The target was a DUF4258 domain-containing protein from Rhodospirillales.

Target sequence, possibly a single domain: MYEDEAETIRTMMRARARIIYSKHADRERMPEREITDRDVRTVLETCLEITQIRENDQGPVWSVEGHDLDGRRLRICVAVKARRNIVIVVTTIELK

Starting nanobody, numbered sequentially: EVQLVESGGGLVQAGGSLRLSCVASGITLSDNLLAWYRQPPGNERDWVATIYRDETRYADSVKGRFTVSRDNAKNTLYLQMNSLEPEDTATYYCWDTLHDIWGQGTLVTVSS

Modelled complex:
């Protein structure tokens, strides 16, 4: 459904976008599920699909889904700052 | 349009080795996130190994015994399986996660 957005995130990651992690992602979700920076980068680089884009007070949040290097399917919720080549990770979710 | 075909399975004694191949047609494997999974008889598919660019990861049960690799010139993914155990008996599948495409599988049977 959001294939243009999926290609946008893939292109940004190929251009070595900077990743910034929110406190929630960094302090809670990533340690809780043993999700590393490398896992997040892998999912964003090889984005299988974007399943949802939700608006919040600070702009749209993209639900990027894909697989990590450990065989897990993850959802990485990100705010995209394409002009600055920055991806802000809002939260991470391990899917079944 | 896209097809993955596994081969190299068979019957082997415990302690032995096999090399599985997964040949792709219709796509180029070189930058894809690729994985091997296995399905033991009567069980669900389990993750075995992943390769992405220069990085590899392995399930704990196969670390040190299995090696995943890729030959881009042959558009082929390999799984070298050493020190095989009866618990490794399964149908082995290769998977291109980017295109969500599985091969048909190749049966590996490890006898005691």
């Amino acid at each position: 459904m959001y294939e243009d957005e999926a290609e946008t995130i893939r292109t940004m990651m190929r251009a070595r976008a900077r990743i910034i992690y929110s406190k929630h992602a960094d302090r809670e979700r990533m340690p809780e599920r043993e999700i590393t920076d490398r896992d997040v980068r892998t999912v964003l680089e090889t984005c299988l699909e974007i399943t949802q884009i939700r608006e919040n007070d600070q702009g749209p949040v993209w639900s990027v889904e894909g697989h990590d290097l450990d065989g897990r399917r993850l959802r990485i919720c990100v705010a995209v700052k394409a002009r600055r080549n920055i991806v802000i990770v809002v939260t991470t979710i391990e899917l079944k | 349009e896209v097809q993955l075909v596994e081969s190299g399975g068979g019957l082997v004694q415990a302690g032995g080795s096999l090399r599985l191949s997964c040949v792709a047609s219709g796509i180029t494997l070189s930058d894809n996130l690729l994985a091997w999974y296995r399905q033991p008889p009567g069980n669900e598919r389990d993750w075995v190994a992943t390769i992405y660019r220069d990085e590899t990861r392995y399930a704990d049960s196969v670390k040190g015994r299995f090696t995943v690799s890729r030959d881009n010139a042959k558009n082929t993914l390999y799984l070298q399986m050493n020190s095989l155990e009866p618990e490794d008996t399964a149908t082995y599948y290769c998977w291109d996660t980017l295109h969500d495409i599985w091969g048909q599988g190749t049966l590996v049977t490890v006898s005691s």

Structures and outcomes alike were computed, so every statement about binding is a prediction from a modeled interface.

Round 1 combined p.Glu55Gln and p.Arg57Trp in CDR2 with p.Thr97Ala in CDR3, and predicted affinity decreased. The binder's Glu55 and Arg57 had formed salt bridges with target Arg38 and Asp70, respectively, while its Thr97 only grazed the surface. The variant could not be placed reliably, perhaps because both charge pairs were gone.

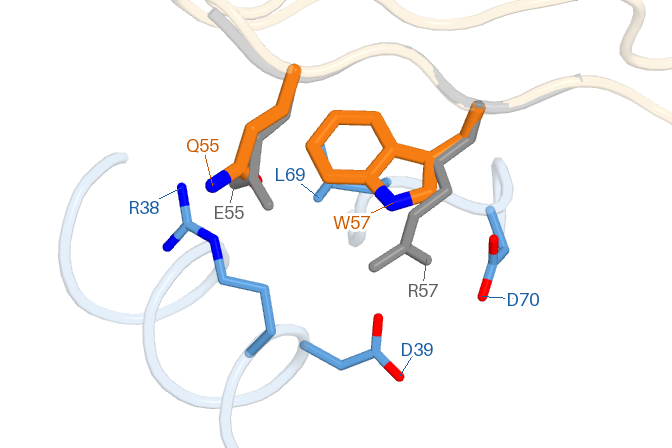
Binder swaps p.Arg57Trp and p.Glu55Gln are overlaid on the earlier pose, old side chains gray and new orange, with target Arg38, Leu69 and Asp70 in blue. Here and below, any dashes link polar atoms that lie close in one sampled model; the text follows the consensus of the predictions, so the two can differ.

In round 2, p.Leu33Gln in CDR1 and p.Tyr52Lys in CDR2 were predicted to weaken binding. Both original residues had rested on the target's helical Thr42 and Thr46, and binder Tyr52 had also hydrogen-bonded to target Glu45. No dependable pose emerged; flexible polar side chains may have covered this helix poorly.

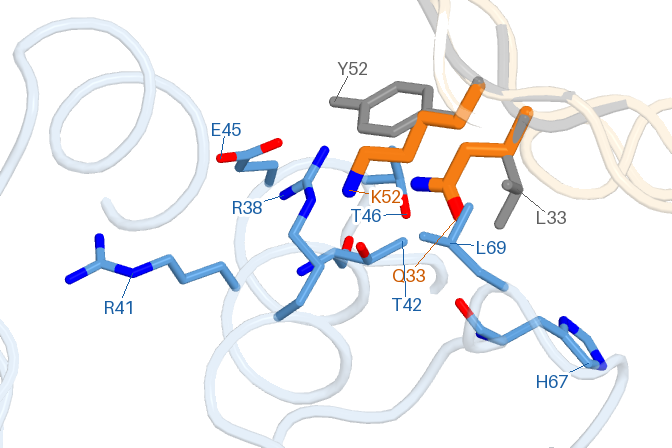
Swaps p.Tyr52Lys and p.Leu33Gln are overlaid near target Thr42, Glu45 and Thr46.

Round 3 tested p.Thr97Gln alone, and predicted affinity increased sharply. Where threonine had brushed target Leu48 and His67, glutamine packed against both and Gly66, hydrogen-bonding to the target's Thr46 and to the backbones of Thr46 and His67. Its longer reach and amide tip apparently tied helix and strand together, outweighing contacts lost by binder Leu33 and Tyr37. This design became the current lead.

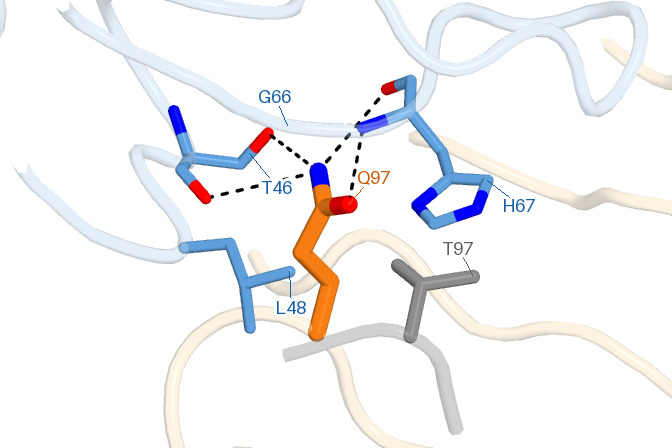
Swap p.Thr97Gln is shown with target Thr46, Leu48, Gly66 and His67.

With p.Glu55Asp in round 4, predicted affinity was essentially unchanged. The shorter acid no longer packed against target Arg38, but kept the salt bridge to it and the contact with target Leu69, which probably sufficed. The current lead retained Glu55.

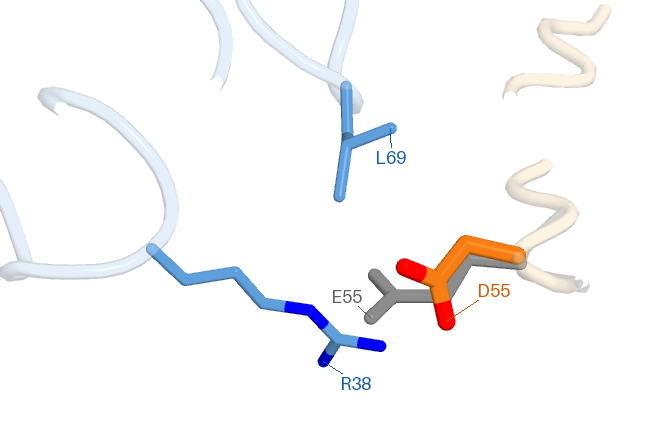
Swap p.Glu55Asp is shown with target Arg38 and Leu69.

Round 5 paired p.Tyr52Lys with p.Arg57Tyr and was predicted to weaken binding greatly. The swaps removed the ring lying across target Thr42, Thr46 and Leu69, along with the positive partner for target Asp70. Either loss could explain why the model found no convincing placement.

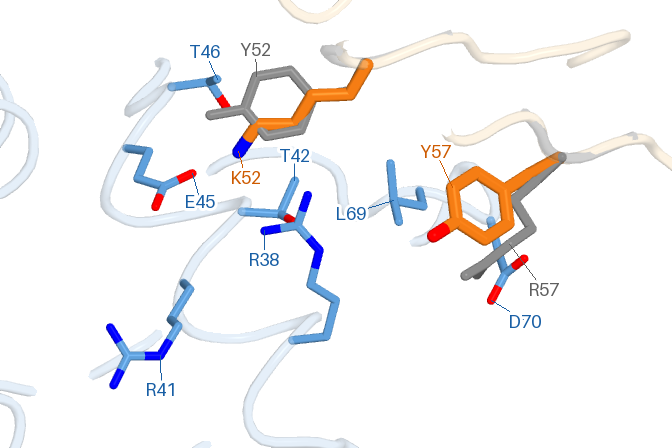
Swaps p.Arg57Tyr and p.Tyr52Lys are overlaid near target Glu45, Leu69 and Asp70.

For p.Arg57Asp with the CDR3 swap p.Trp95Arg, round 6 gave a large decrease in predicted affinity. The pose was uncertain, but an acid at binder position 57 would likely repel its former partner, target Asp70. Arginine also lacked the broad ring that binder Trp95 had laid on target Leu48 and His67.

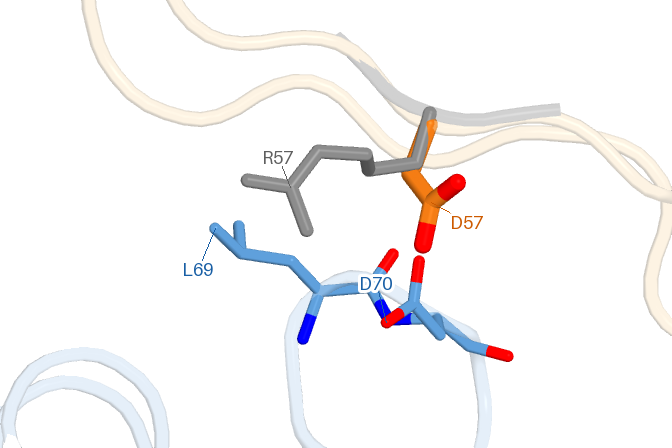
Swap p.Arg57Asp is overlaid near target Leu69 and Asp70.

Round 7 introduced p.Leu33Tyr, which was predicted to weaken binding substantially. Leucine had touched target Thr46; tyrosine instead met target Thr42, His67 and Asp68, hydrogen-bonding to the Asp68 backbone. Meanwhile, binder Gln97 lost its bond to the target's Thr46 backbone and its packing on Gly66. In this setting, the larger ring may have disturbed the neighboring fit.

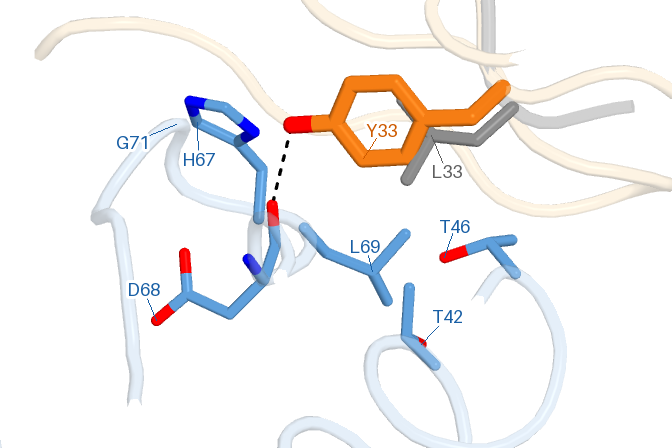
Swap p.Leu33Tyr is shown with target Thr42, Thr46, His67 and Asp68.

Round 8 made the CDR3 swap p.Asp100Glu, and predicted affinity decreased steeply. Both acids packed on target Leu48, but binder Trp95 lost contact with that leucine, binder Leu33 left target Thr46, and binder Gln97 lost its bond to that threonine's backbone. One extra methylene seemed enough to unsettle the surrounding contacts.

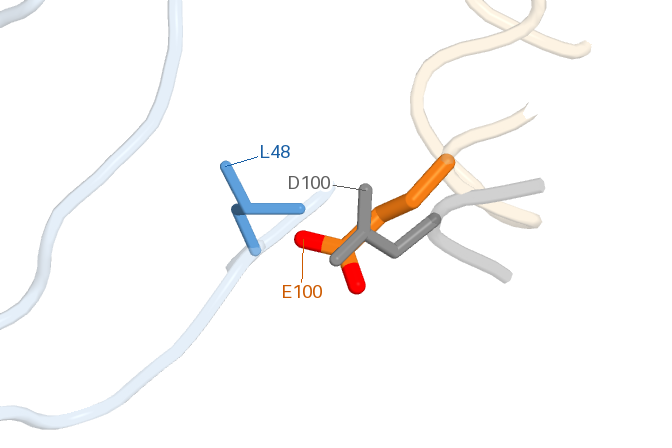
Swap p.Asp100Glu is shown with target Leu48.

Round 9 changed CDR3 with p.Gln97Gly, p.Leu98Thr and p.His99Asn, together predicted to weaken binding. Glycine gave up the glutamine's hydrogen bonds and only skimmed target Leu48, which binder Trp95 also left. Binder position 98 traded packing on target Arg10 for a faint touch on Thr46, and binder position 99 made no lasting contact either way. Losing the glutamine was the likeliest cause, though it was not isolated.

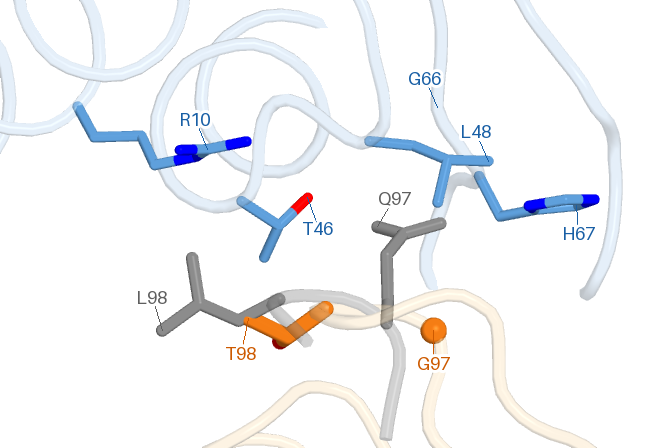
Swaps p.Gln97Gly and p.Leu98Thr are shown with target Arg10, Thr46, Leu48 and His67.

In round 10, p.Gln97Leu and p.Asp100Phe brought a large decrease in predicted affinity. No trustworthy pose remained. Leucine could not supply the glutamine's hydrogen bonds to target Thr46 and His67, and phenylalanine may have been too bulky beside target Leu48.

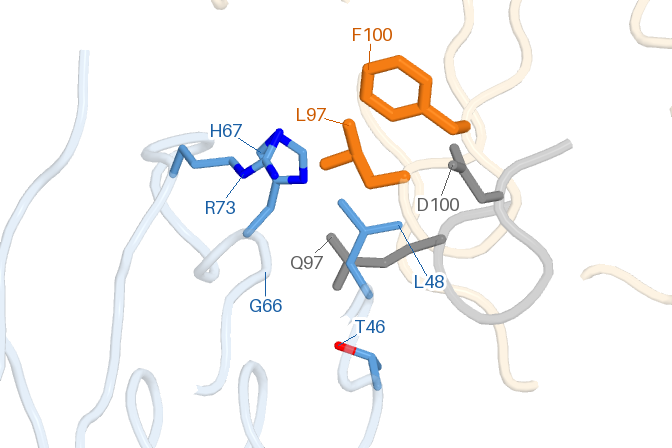
Swaps p.Gln97Leu and p.Asp100Phe are overlaid near target Thr46, Leu48 and His67.

Round 11 joined p.Thr50Asp in CDR2 to p.Leu98Val and was predicted to weaken binding severely. Binder Thr50 had packed on target Leu69 and hydrogen-bonded to its backbone. The nanobody now docked differently, with its Asp50 forming a salt bridge to target Arg18 and its Val98 lacking leucine's contact with target Arg10. A charge probably suited the Leu69 patch poorly.

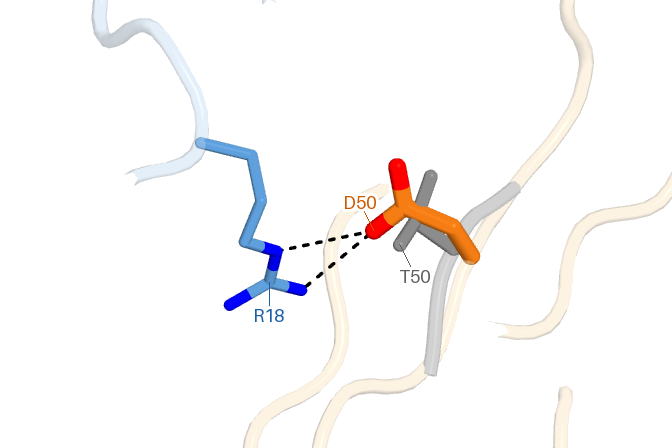
Swap p.Thr50Asp is shown with target Arg18, the old binder laid onto the new pose.

Round 12 brought p.Leu98Asn and p.Asp100Asn, and predicted affinity increased. Binder position 98 moved from target Arg10 to Thr46, while binder Asn100 stayed on target Leu48, where a neutral side chain of aspartate's size may have been easier to bury. Binder Gln97 again lost its bond to the target's Thr46 backbone, so that loss alone was unlikely to explain rounds 7 and 8. Both swaps entered the current lead.

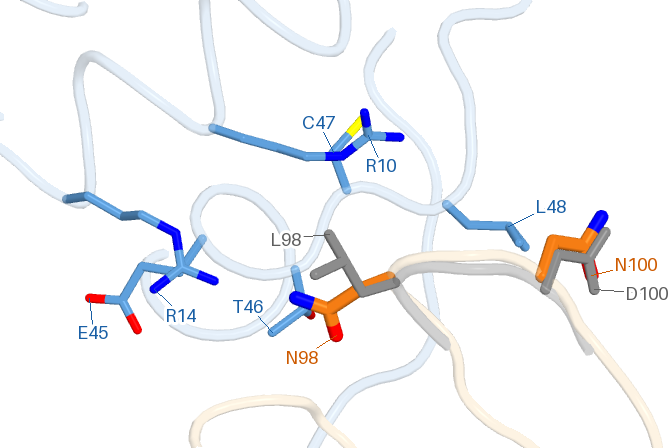
Swaps p.Leu98Asn and p.Asp100Asn are shown with target Arg10, Thr46 and Leu48.

The single swap in round 13, p.Leu33Asp, was predicted to weaken binding greatly. Leucine had rested on target Thr46, and the variant had no credible pose. Burying a short, charged side chain there, near the target's acidic residues, was probably costly.

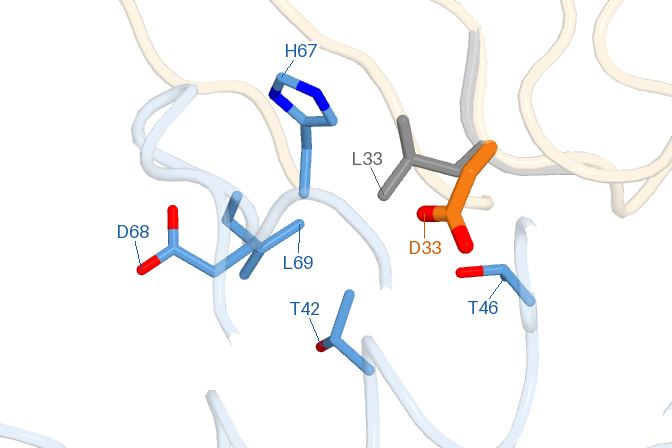
Swap p.Leu33Asp is overlaid near target Thr42, Thr46 and Asp68.

Round 14 combined p.Tyr52Lys, p.Glu55Asp and p.Asn98Leu, and predicted affinity decreased markedly. The variant could not be positioned with confidence. Aspartate at binder position 55 had been tolerated earlier, so suspicion fell on losing the tyrosine's packing and bond to target Glu45, or the asparagine's contact with target Thr46.

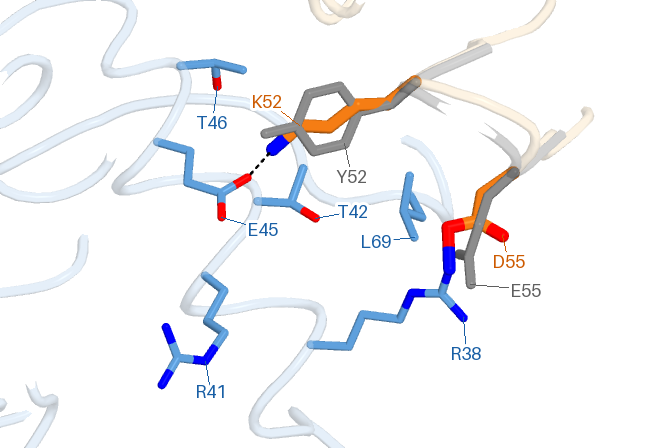
Swaps p.Tyr52Lys and p.Glu55Asp are shown with target Arg38, Glu45 and Leu69.

In round 15, p.Leu33Tyr with the CDR2 swaps p.Arg53Leu and p.Glu55Tyr was predicted to strengthen binding. Binder Tyr33 bonded to the target's Asp68 backbone and packed on Thr42, His67 and Asp68, this time keeping Thr46 as well. Binder Tyr55 replaced the salt bridge to target Arg38 with a hydrogen bond, still packing on Arg38 and Leu69. Binder Leu53 gave up a salt bridge to target Glu45 and merely grazed Arg38.

Elsewhere, binder Thr50 lost its hold on target Leu69, and a like-charge approach between binder Arg57 and target Arg38 disappeared. The contrast with round 7 suggested that Tyr33 depended on its context, including the altered CDR3, but no swap could be credited alone. All three joined the current lead.

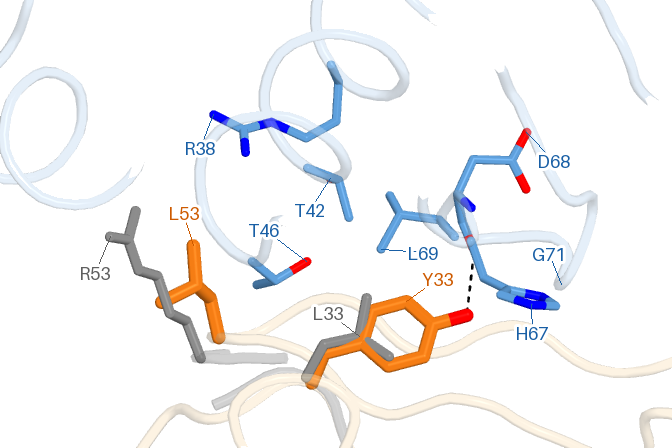
Swaps p.Leu33Tyr and p.Arg53Leu are shown with target Arg38, Thr46, His67 and Asp68.

Round 16 tried p.Tyr33Phe and p.Tyr52Phe, and predicted affinity decreased. Both rings kept their packing, and binder Thr50 regained its contacts with target Leu69, but the hydrogen bonds to the target's Asp68 backbone and Glu45 vanished. At least one of the two hydroxyls therefore appeared to matter.

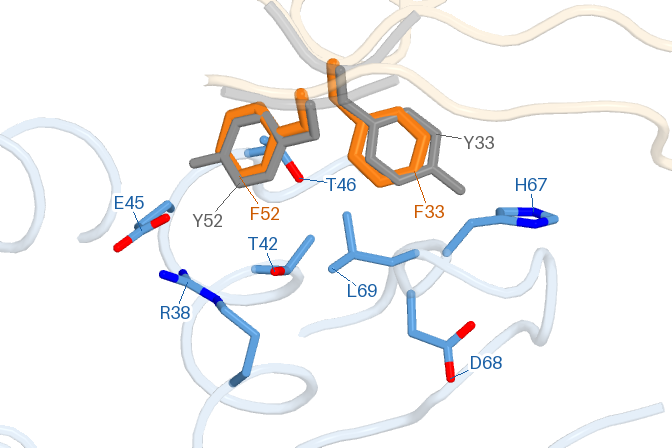
Swaps p.Tyr33Phe and p.Tyr52Phe are shown with target Thr42, Glu45, Thr46 and Asp68.

On its own, p.Tyr52Ala in round 17 was predicted to weaken binding drastically. A methyl group could neither span target Thr42, Thr46 and Leu69 nor bond to Glu45, and no reliable pose was found. This isolated the tyrosine's importance, consistent with every variant that had carried lysine there.

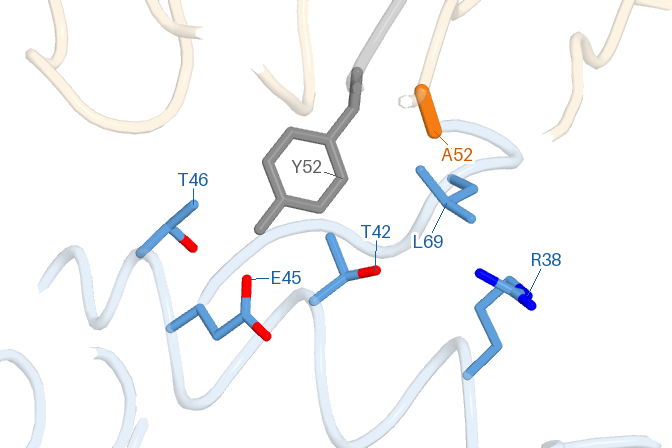
Swap p.Tyr52Ala is overlaid near target Thr42, Glu45, Thr46 and Leu69.

Round 18 paired p.Thr50Lys with p.Tyr55Leu, and a large decrease in predicted affinity followed. The pose was unresolved. Leucine could not keep the tyrosine's hydrogen bond to target Arg38, and a long, charged lysine may not have fitted where threonine had lightly touched target Leu69.

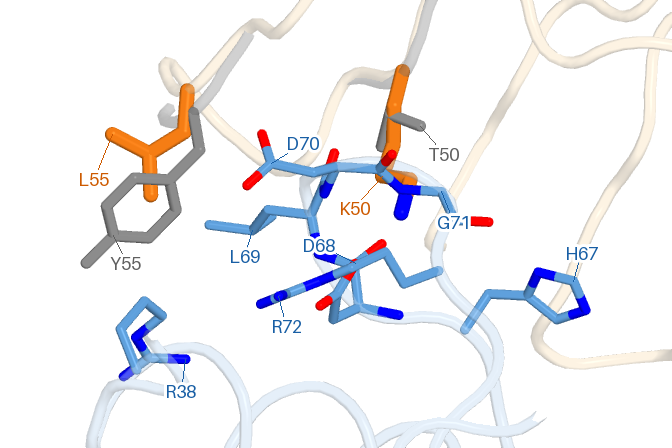
Swaps p.Tyr55Leu and p.Thr50Lys are overlaid near target Arg38, Leu69 and Asp70.

The best design overall came from round 15 and carried p.Leu33Tyr, p.Arg53Leu, p.Glu55Tyr, p.Thr97Gln, p.Leu98Asn and p.Asp100Asn. It had a confidently modeled interface and was predicted to bind far more strongly than the start.

Final sequence: EVQLVESGGGLVQAGGSLRLSCVASGITLSDNYLAWYRQPPGNERDWVATIYLDYTRYADSVKGRFTVSRDNAKNTLYLQMNSLEPEDTATYYCWDQNHNIWGQGTLVTVSS

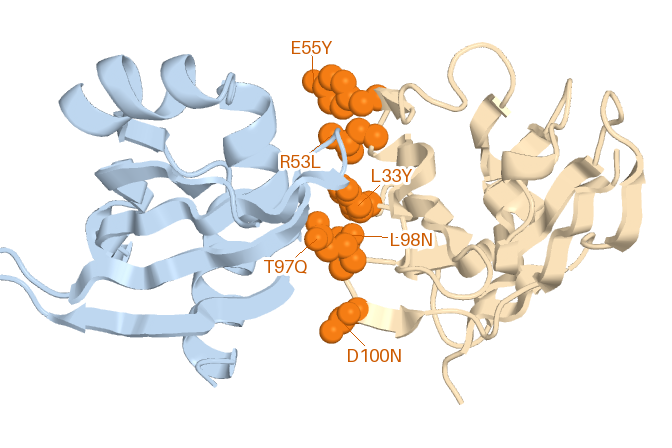
The final complex shows the target in pale blue and the binder in pale orange, with changed side chains as orange spheres.

Overall, the predictions favored side chains that both packed and hydrogen-bonded. The best-supported binder residues were Gln97, linking target Thr46 to His67, and Tyr52, covering target Thr42, Thr46 and Leu69 while bonding to Glu45. Binder Tyr33 suited the target's Asp68 backbone, though only alongside other swaps. Target Arg38 accepted an acid or tyrosine at binder position 55, and target Asp70 appeared to prefer binder Arg57. Binder Trp95, Asn98 and Asn100 covered the target's Thr46, Leu48 and His67 patch, while framework Tyr37 bonded to target His67 and framework Trp47 packed on target Asp70 and Gly71.

The predictions argued against aspartate at binder position 33, alanine at 52 and glutamate at 100. On the weaker evidence of combined swaps, they also disfavored a charge at binder position 50, lysine at 52, removal of the tyrosine hydroxyls, and replacement of Arg57, Trp95 or Gln97.